# Designing a minibinder against a YfiR family protein

## The starting design

The starting design was a 68-residue minibinder modelled against a YfiR family protein from Campylobacterota. It laid its third helix along the target, while the end of its first helix made a smaller contact alongside. All structures and binding outcomes described here were computational predictions, and none was measured.

Target sequence (possibly a single domain): MLKTILLVLLLLTSLNAYESEDKLKVVIIGKVAKYITYQNAKKSDYFIITVLKNPFETLFDDIYSDKTIKSKPVKINYINTIDALEFTHILYIPEVSSKDLSRILHKTQHSNILTISDARGFAQRGGVMQLYFVSQKLKIKINTYSAKLQEINIQPTLLRIADVVKGEK

Starting binder sequence: ESFDELLEDVFFGDGDDPEELIRIFEKLKRMRENSGSGDEDNEEIAEAIQLAEFELALFAAEAEEEEE

Modelled complex:
Amino acid sequence: MLKTILLVLLLLTSLNAYESEDKLKVVIIGKVAKYITYQNAKKSDYFIITVLKNPFETLFDDIYSDKTIKSKPVKINYINTIDALEFTHILYIPEVSSKDLSRILHKTQHSNILTISDARGFAQRGGVMQLYFVSQKLKIKINTYSAKLQEINIQPTLLRIADVVKGEK
Amino acid sequence: ESFDELLEDVFFGDGDDPEELIRIFEKLKRMRENSGSGDEDNEEIAEAIQLAEFELALFAAEAEEEEE
């Protein structure tokens, strides 16, 4: 009985710890967006964020339901497979297998998309922007080669606070 | 100014005023130092501090860019 109660408590605390960082991740995605310029601006009435295999419950809707980014109302699209991807400014990619990540990044190359993830090694593996934590401090890592392939420009202001990866191995 | 109001300003505010953000950041740091072992409040305070630090770093980088 006591061991069963302890195991349930451990599961609950694990879920709580995971959720406590999610709000920060979702908010930061919108805040970094203002530092991104899309070189081949596509016509859209919305600033579109697409969330693949959404791990954030309702947070994107809760935070962005009445917000604007770059003077456009925000639209959140949820997809379960990358094959459902439509036009988007930002694509959030969760932790996936190495094979799936390679496929997603190859399919989205040259698409004018800011790819964002908190997956380990995301920026070095060809993603544009990685969110990560060091000693309870939020940091970002940016692959400028990947940004060039996407034909997006990242303002120097954001690069100054980021850990920059230049696309080498 | 209430704790809930500070958190709302950090998470949902536009963050356009660096002096106000510094004030909020310092208040949050004091709250964390004084809160003891309140785990739930400490986690939300820590998140708000991380967000405020990120935004303040952006403001500092913008100021450096203008000097250049």

In the middle of helix 3, binder F54 sat in a hydrophobic pocket formed by target I28, V32, L138, I140 and I161, flanked by binder L51 and L58. Binder E55 formed a salt bridge with target K31, and binder E64 and E68 paired with target R160. From helix 1, binder F11 and F12 lay against target K23 and I63, respectively, and the backbone of the following G13 hydrogen-bonded to target K31.

A script chose the mutations. Each variant was built on the running best, initially the starting design, and compared with it.

## Helix 1 and the length of helix 3

The first variant combined F12H and L51V. Binder F12 had rested on target I63, and binder L51 on target L24, V27 and I28. The pair was predicted to boost binding and became the running best. The binder shifted its pose, with H12 keeping the I63 contact and adding a backbone hydrogen bond to target K67, while V51 lay against V27 alone. Binder E44 also gained a salt bridge with target K23. A smaller side chain at 51 may have let the helix settle differently, but neither mutation could be credited separately.

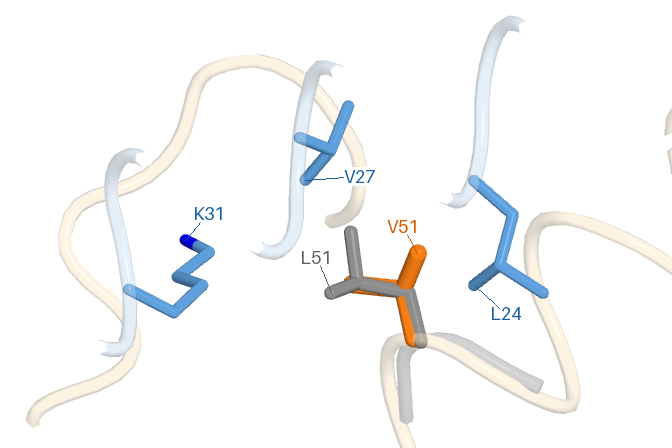
L51V near target L24, V27 and K31, with the earlier binder overlaid on the new pose, the old side chain in gray, the new in orange and target residues in blue. Throughout, dashed lines are the polar contacts of just the one model drawn; the text goes by what most predictions agree on, which may be fewer bonds.

A46V and E66T were then introduced together on helix 3. Binder A46 had only grazed target A17, and E66 had no consistent partner. The combination was predicted to be neutral and was not kept. Neither new side chain engaged the target steadily, which suggested that both positions lay outside the working interface.

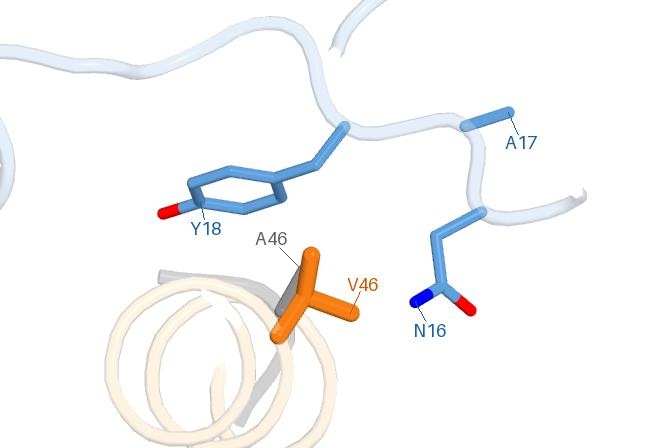
A46V with target N16, A17 and Y18.

Another variant paired Q50G with E65L. Binder Q50 had touched target L24 and hydrogen-bonded to the backbone of Q136 and L138, while binder E65 had lain against target P156, T157 and R160, hydrogen-bonding to T157. These mutations were predicted to be beneficial, and both were carried forward. G50 made only a faint contact with L24, and L65 covered the same patch as the glutamate, without hydrogen bonds. Binder E47 gained a hydrogen bond to the backbone of target D22. Leucine may have suited the proline ring and the aliphatic parts of its neighbors, although the contribution of each mutation remained unresolved.

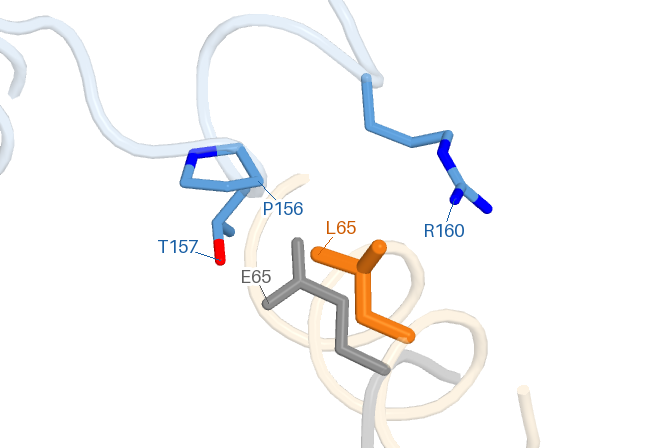
E65L with target P156, T157 and R160.

## The middle of helix 3

E55R replaced the binder glutamate that lay against target K31 and formed a salt bridge with it. The mutation was predicted to diminish binding severely and was discarded. R55 placed a positive charge close to the lysine, and the hydrogen bonds from binder H12 to target K67 and binder E47 to target D22 disappeared. Turning an attraction into a repulsion was the likely cause.

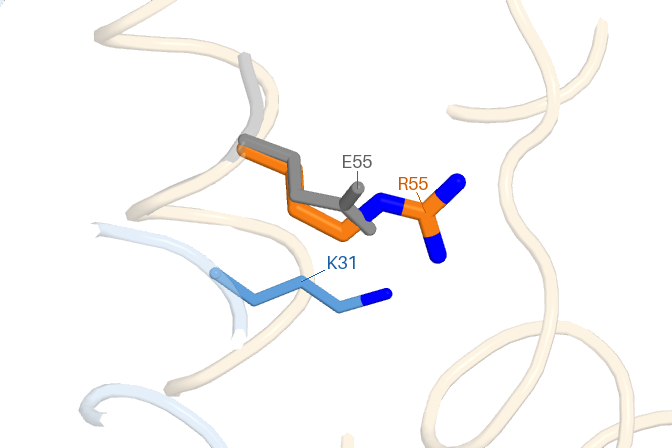
E55R and target K31, with the earlier binder overlaid on the new pose.

F54W enlarged the binder ring seated among target I28, V32, L138, I140 and I161. This variant was expected to hurt binding, so phenylalanine stayed. W54 retained most of the pocket contacts, reached target L158 and hydrogen-bonded to the backbone of L138. The contacts alone did not explain the decline, but the larger indole may have fitted the pocket less comfortably.

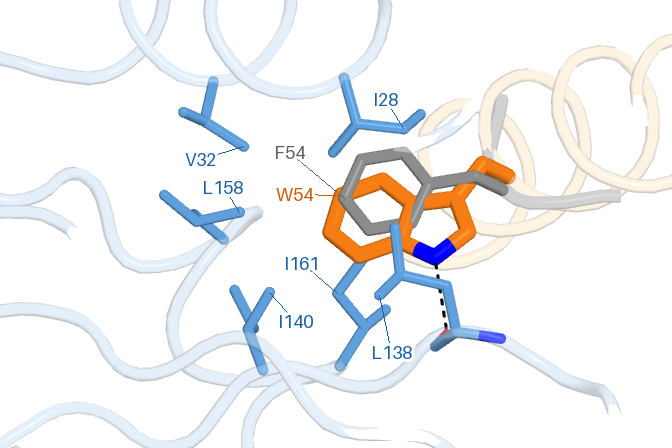
F54W among target I28, V32, L138, I140, L158 and I161.

## Around the target's lysines

H12N and D14F were tested together. Binder H12 had touched target I63 and bonded through its backbone to K67, while D14, in the loop after helix 1, had brushed target K31 and K34. The pair was predicted to be deleterious and was dropped. N12 touched K67 but lost both the hydrogen bond and the I63 contact, and F14 found no lasting partner. The backbone bond from binder G13 to K31 also vanished. Either the shorter reach at 12 or the altered loop could have been responsible.

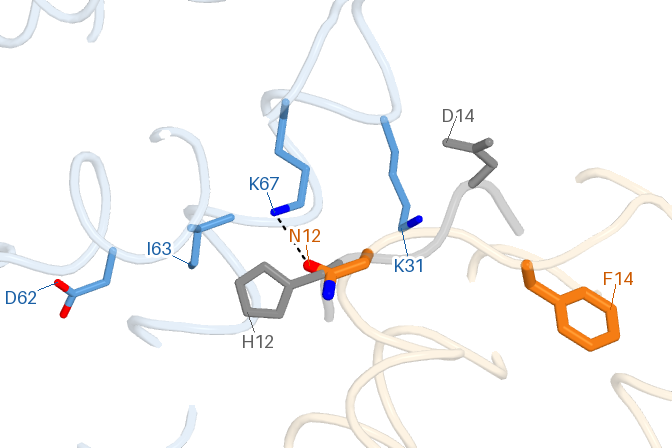
H12N and D14F with target K31, D62, I63 and K67.

D14L changed only the binder aspartate lying loosely beside target K31 and K34. It was predicted to diminish binding, and the running best stood. L14 hardly met K31, and the hydrogen bonds from binder G13 to K31 and binder E47 to target D22 were lost. As with phenylalanine, a hydrophobic group found little to bury here. Aspartate may have offered a favorable charge near the lysines, or helped to shape the loop.

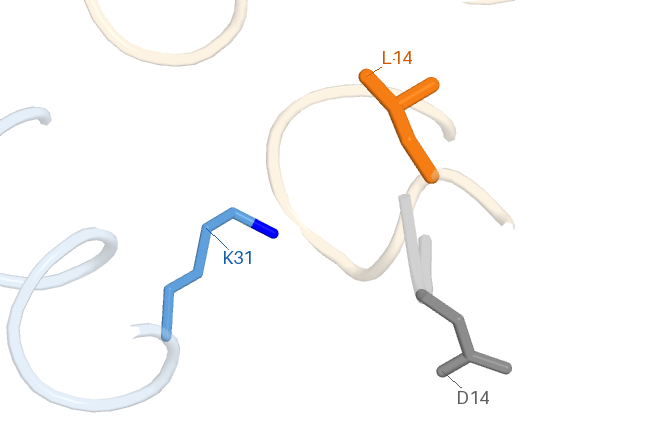
D14L beside target K31.

With E44N, the mutation fell on the binder's salt bridge partner for target K23. The change was expected to hurt binding and was not retained. N44 made only marginal contact with the lysine, and the other contacts held, so losing the charge pair was the simplest explanation.

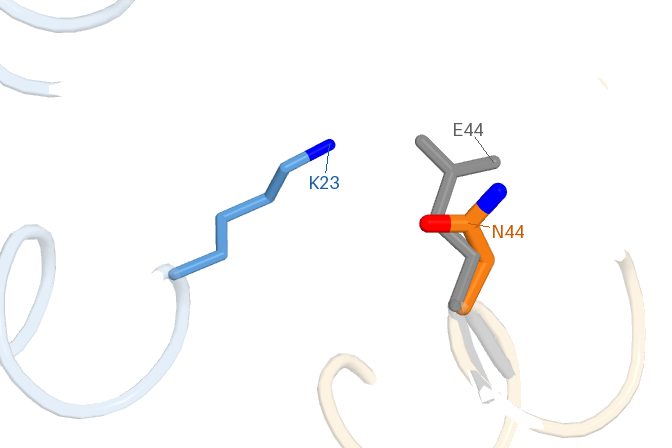
E44N beside target K23.

E55D shortened the binder side chain that paired with target K31. Its effect was predicted to be neutral, and glutamate remained in the running best. D55 preserved both the contact and the salt bridge, although a few interactions elsewhere were lost, including the bond from binder G13 to K31. Taken with E55R, this suggested that charge mattered more than length at position 55.

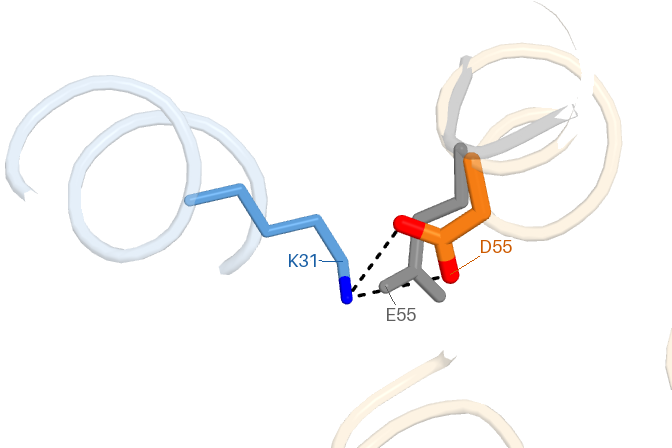
E55D beside target K31.

## The end of helix 1

F11V substituted a small branched side chain for the binder ring that spanned target K23 and V27. It was predicted to be strongly deleterious and was set aside. V11 still met V27 and gained a backbone hydrogen bond to target K31, but no longer reached K23. New polar contacts nearby, including a salt bridge from binder E8 to target K67, evidently did not compensate. The breadth of the phenyl ring may have been needed to seat this helix.

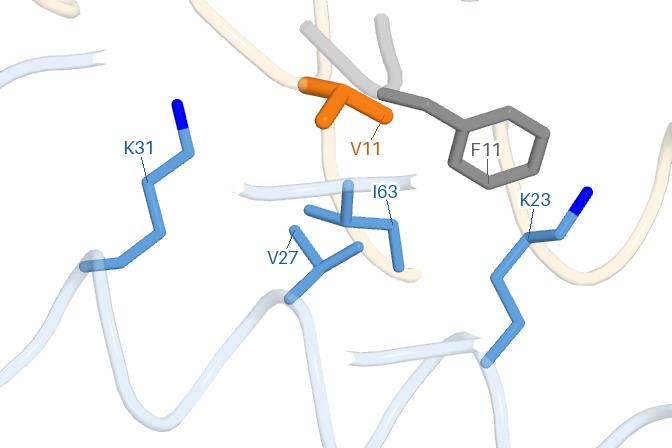
F11V with target K23, V27, K31 and I63.

Next door, H12R replaced the binder histidine that touched target I63 and made a backbone hydrogen bond to K67. The mutation was expected to help binding, and this variant became the running best. R12 kept those interactions, lay along K67 and added hydrogen bonds to the backbone of target D62, I63 and S65. Arginine probably suited the site because its long side chain could deliver hydrogen bond donors to the carbonyls exposed where a target helix ended.

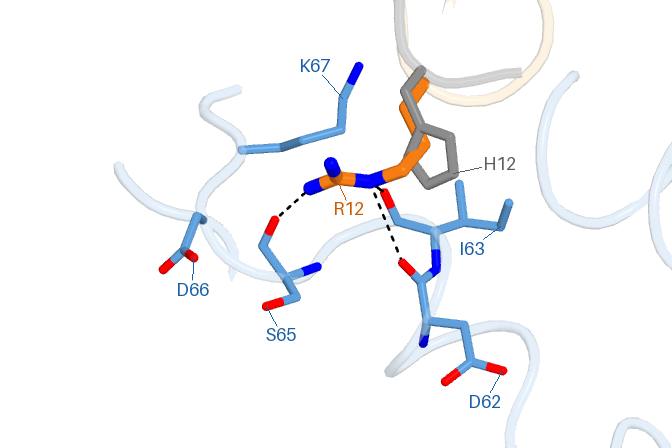
H12R with target D62, I63, S65, D66 and K67.

## Helix 3 and the adjoining contact from helix 1

E47D shortened a binder residue that lay against target S20 and K23 and hydrogen-bonded to the K23 backbone. Predicted binding was essentially unchanged, and the mutation was not adopted. D47 touched target E21 and L24 instead, without that hydrogen bond. This stretch of the target seemed able to accommodate either acid.

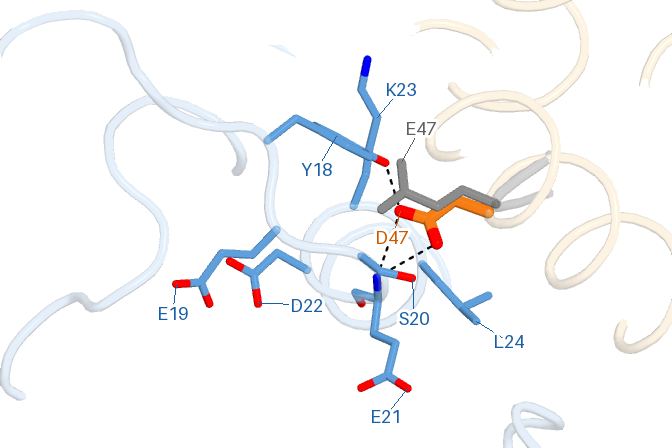
E47D beside target residues Y18 through L24.

F54N put a small polar residue in place of the binder ring enclosed by target I28, V32, L138, I140 and I161. A large loss of binding was predicted, and the variant was rejected. No reliable placement of the binder emerged, so its contacts could not be described. Asparagine would presumably have left the pocket underfilled while bringing an amide into hydrophobic surroundings.

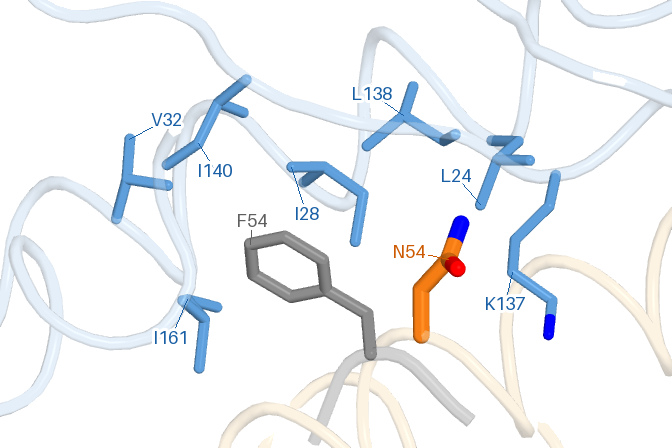
F54N overlaid on the earlier design's pose, with target L24, I28, V32, K137, L138, I140 and I161.

F11L exchanged the binder phenylalanine resting on target K23 and V27 for leucine. It was predicted to diminish binding sharply, leaving the running best in place. Like valine, L11 kept V27, lost K23 and formed a backbone hydrogen bond to target K31. The pose also moved, and binder R12 lost its hydrogen bonds to target D62 and I63. Hydrophobicity alone therefore seemed insufficient at 11, where the ring may also have helped to position its neighbor.

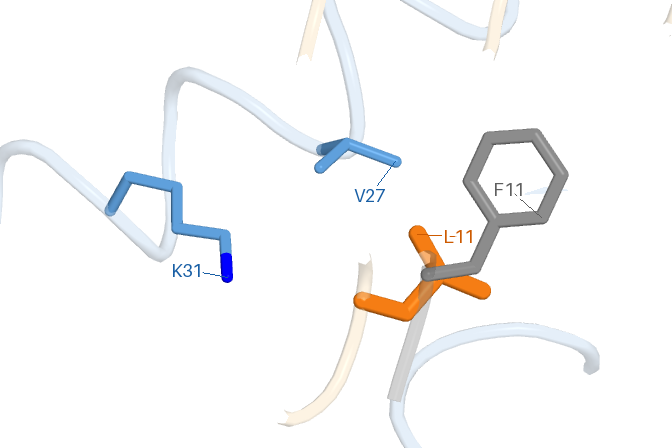
F11L with target V27 and K31, the earlier binder overlaid on the new pose.

E55R was then applied to the binder carrying R12, in which E55 still formed its salt bridge with target K31. The mutation was again predicted to be strongly deleterious and was discarded. This time the binder could not be placed with any certainty. The additional bonds from R12 apparently could not offset the expected repulsion from K31.

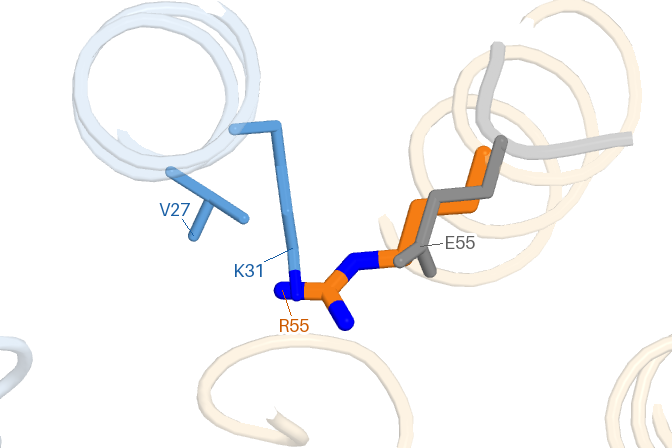
E55R overlaid on the earlier design's pose, with target V27 and K31.

F54W was also tested in this background, where binder F54 still occupied the pocket of target I28, V32, L138, I140 and I161. It was expected to hurt binding and was not carried forward. W54 traded the L138 contact for L158, this time without a hydrogen bond to L138. The results at 54 were consistent with a pocket better matched to phenylalanine than to a larger or a polar group.

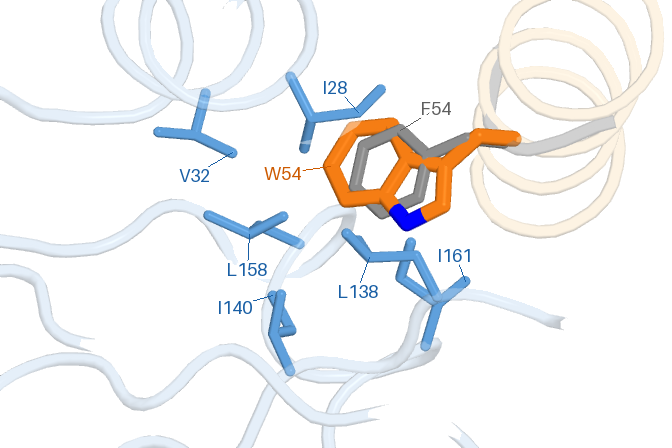
F54W with target I28, V32, L138, I140, L158 and I161.

E43L altered a residue early in helix 3 that had only skimmed target S20. The mutation was predicted to boost binding and entered the running best. L43 lay against target S20 and E21, and binder E47 gained a hydrogen bond to the backbone of target L24. Leucine may have added useful surface contact while removing a negative charge near the acidic E21.

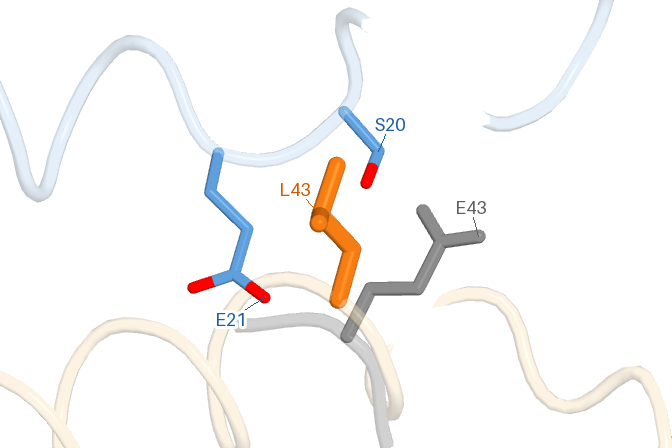
E43L with target S20 and E21.

## What the target wants from a binder

The best design overall differed from the start by F12R, E43L, Q50G, L51V and E65L. It had a confidently modelled interface and was predicted to bind far better than the starting design.

Final binder sequence: ESFDELLEDVFRGDGDDPEELIRIFEKLKRMRENSGSGDEDNLEIAEAIGVAEFELALFAAEAELEEE

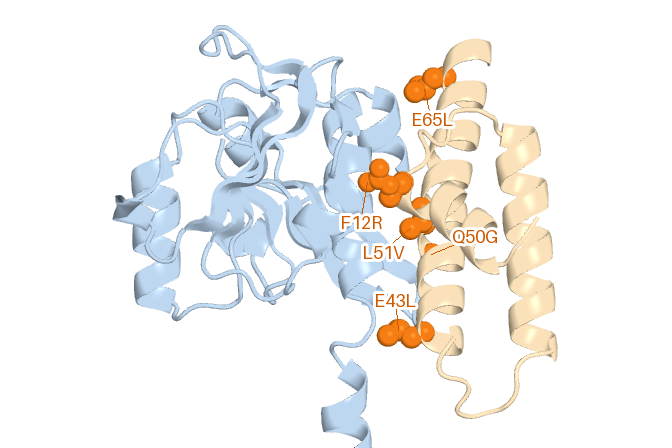
The whole final complex, with the target in pale blue, the binder in pale orange and side chains that differ from the start as orange spheres.

The predictions favored phenylalanine at two binder anchors: position 54, in the pocket of target I28, V32, L138, I140 and I161, and position 11, across target K23 and V27. Around these, they favored an acid at 55 for target K31, glutamate at 44 for target K23, and arginine at 12 for the backbone of target D62, I63 and S65. Leucine was preferred to glutamate at 43, and either acid served at 47.

G50, V51 and L65 were favored only as members of paired mutations. Binder L58, against target Y35, L158 and I161, and binder E64 and E68, paired with target R160, contributed to the modelled interface but were never varied.

The predictions argued most strongly against a positive charge at 55, a small polar residue at 54 and smaller aliphatic residues at 11. They also disfavored tryptophan at 54, loss of the charge at 44 and a hydrophobic residue at 14.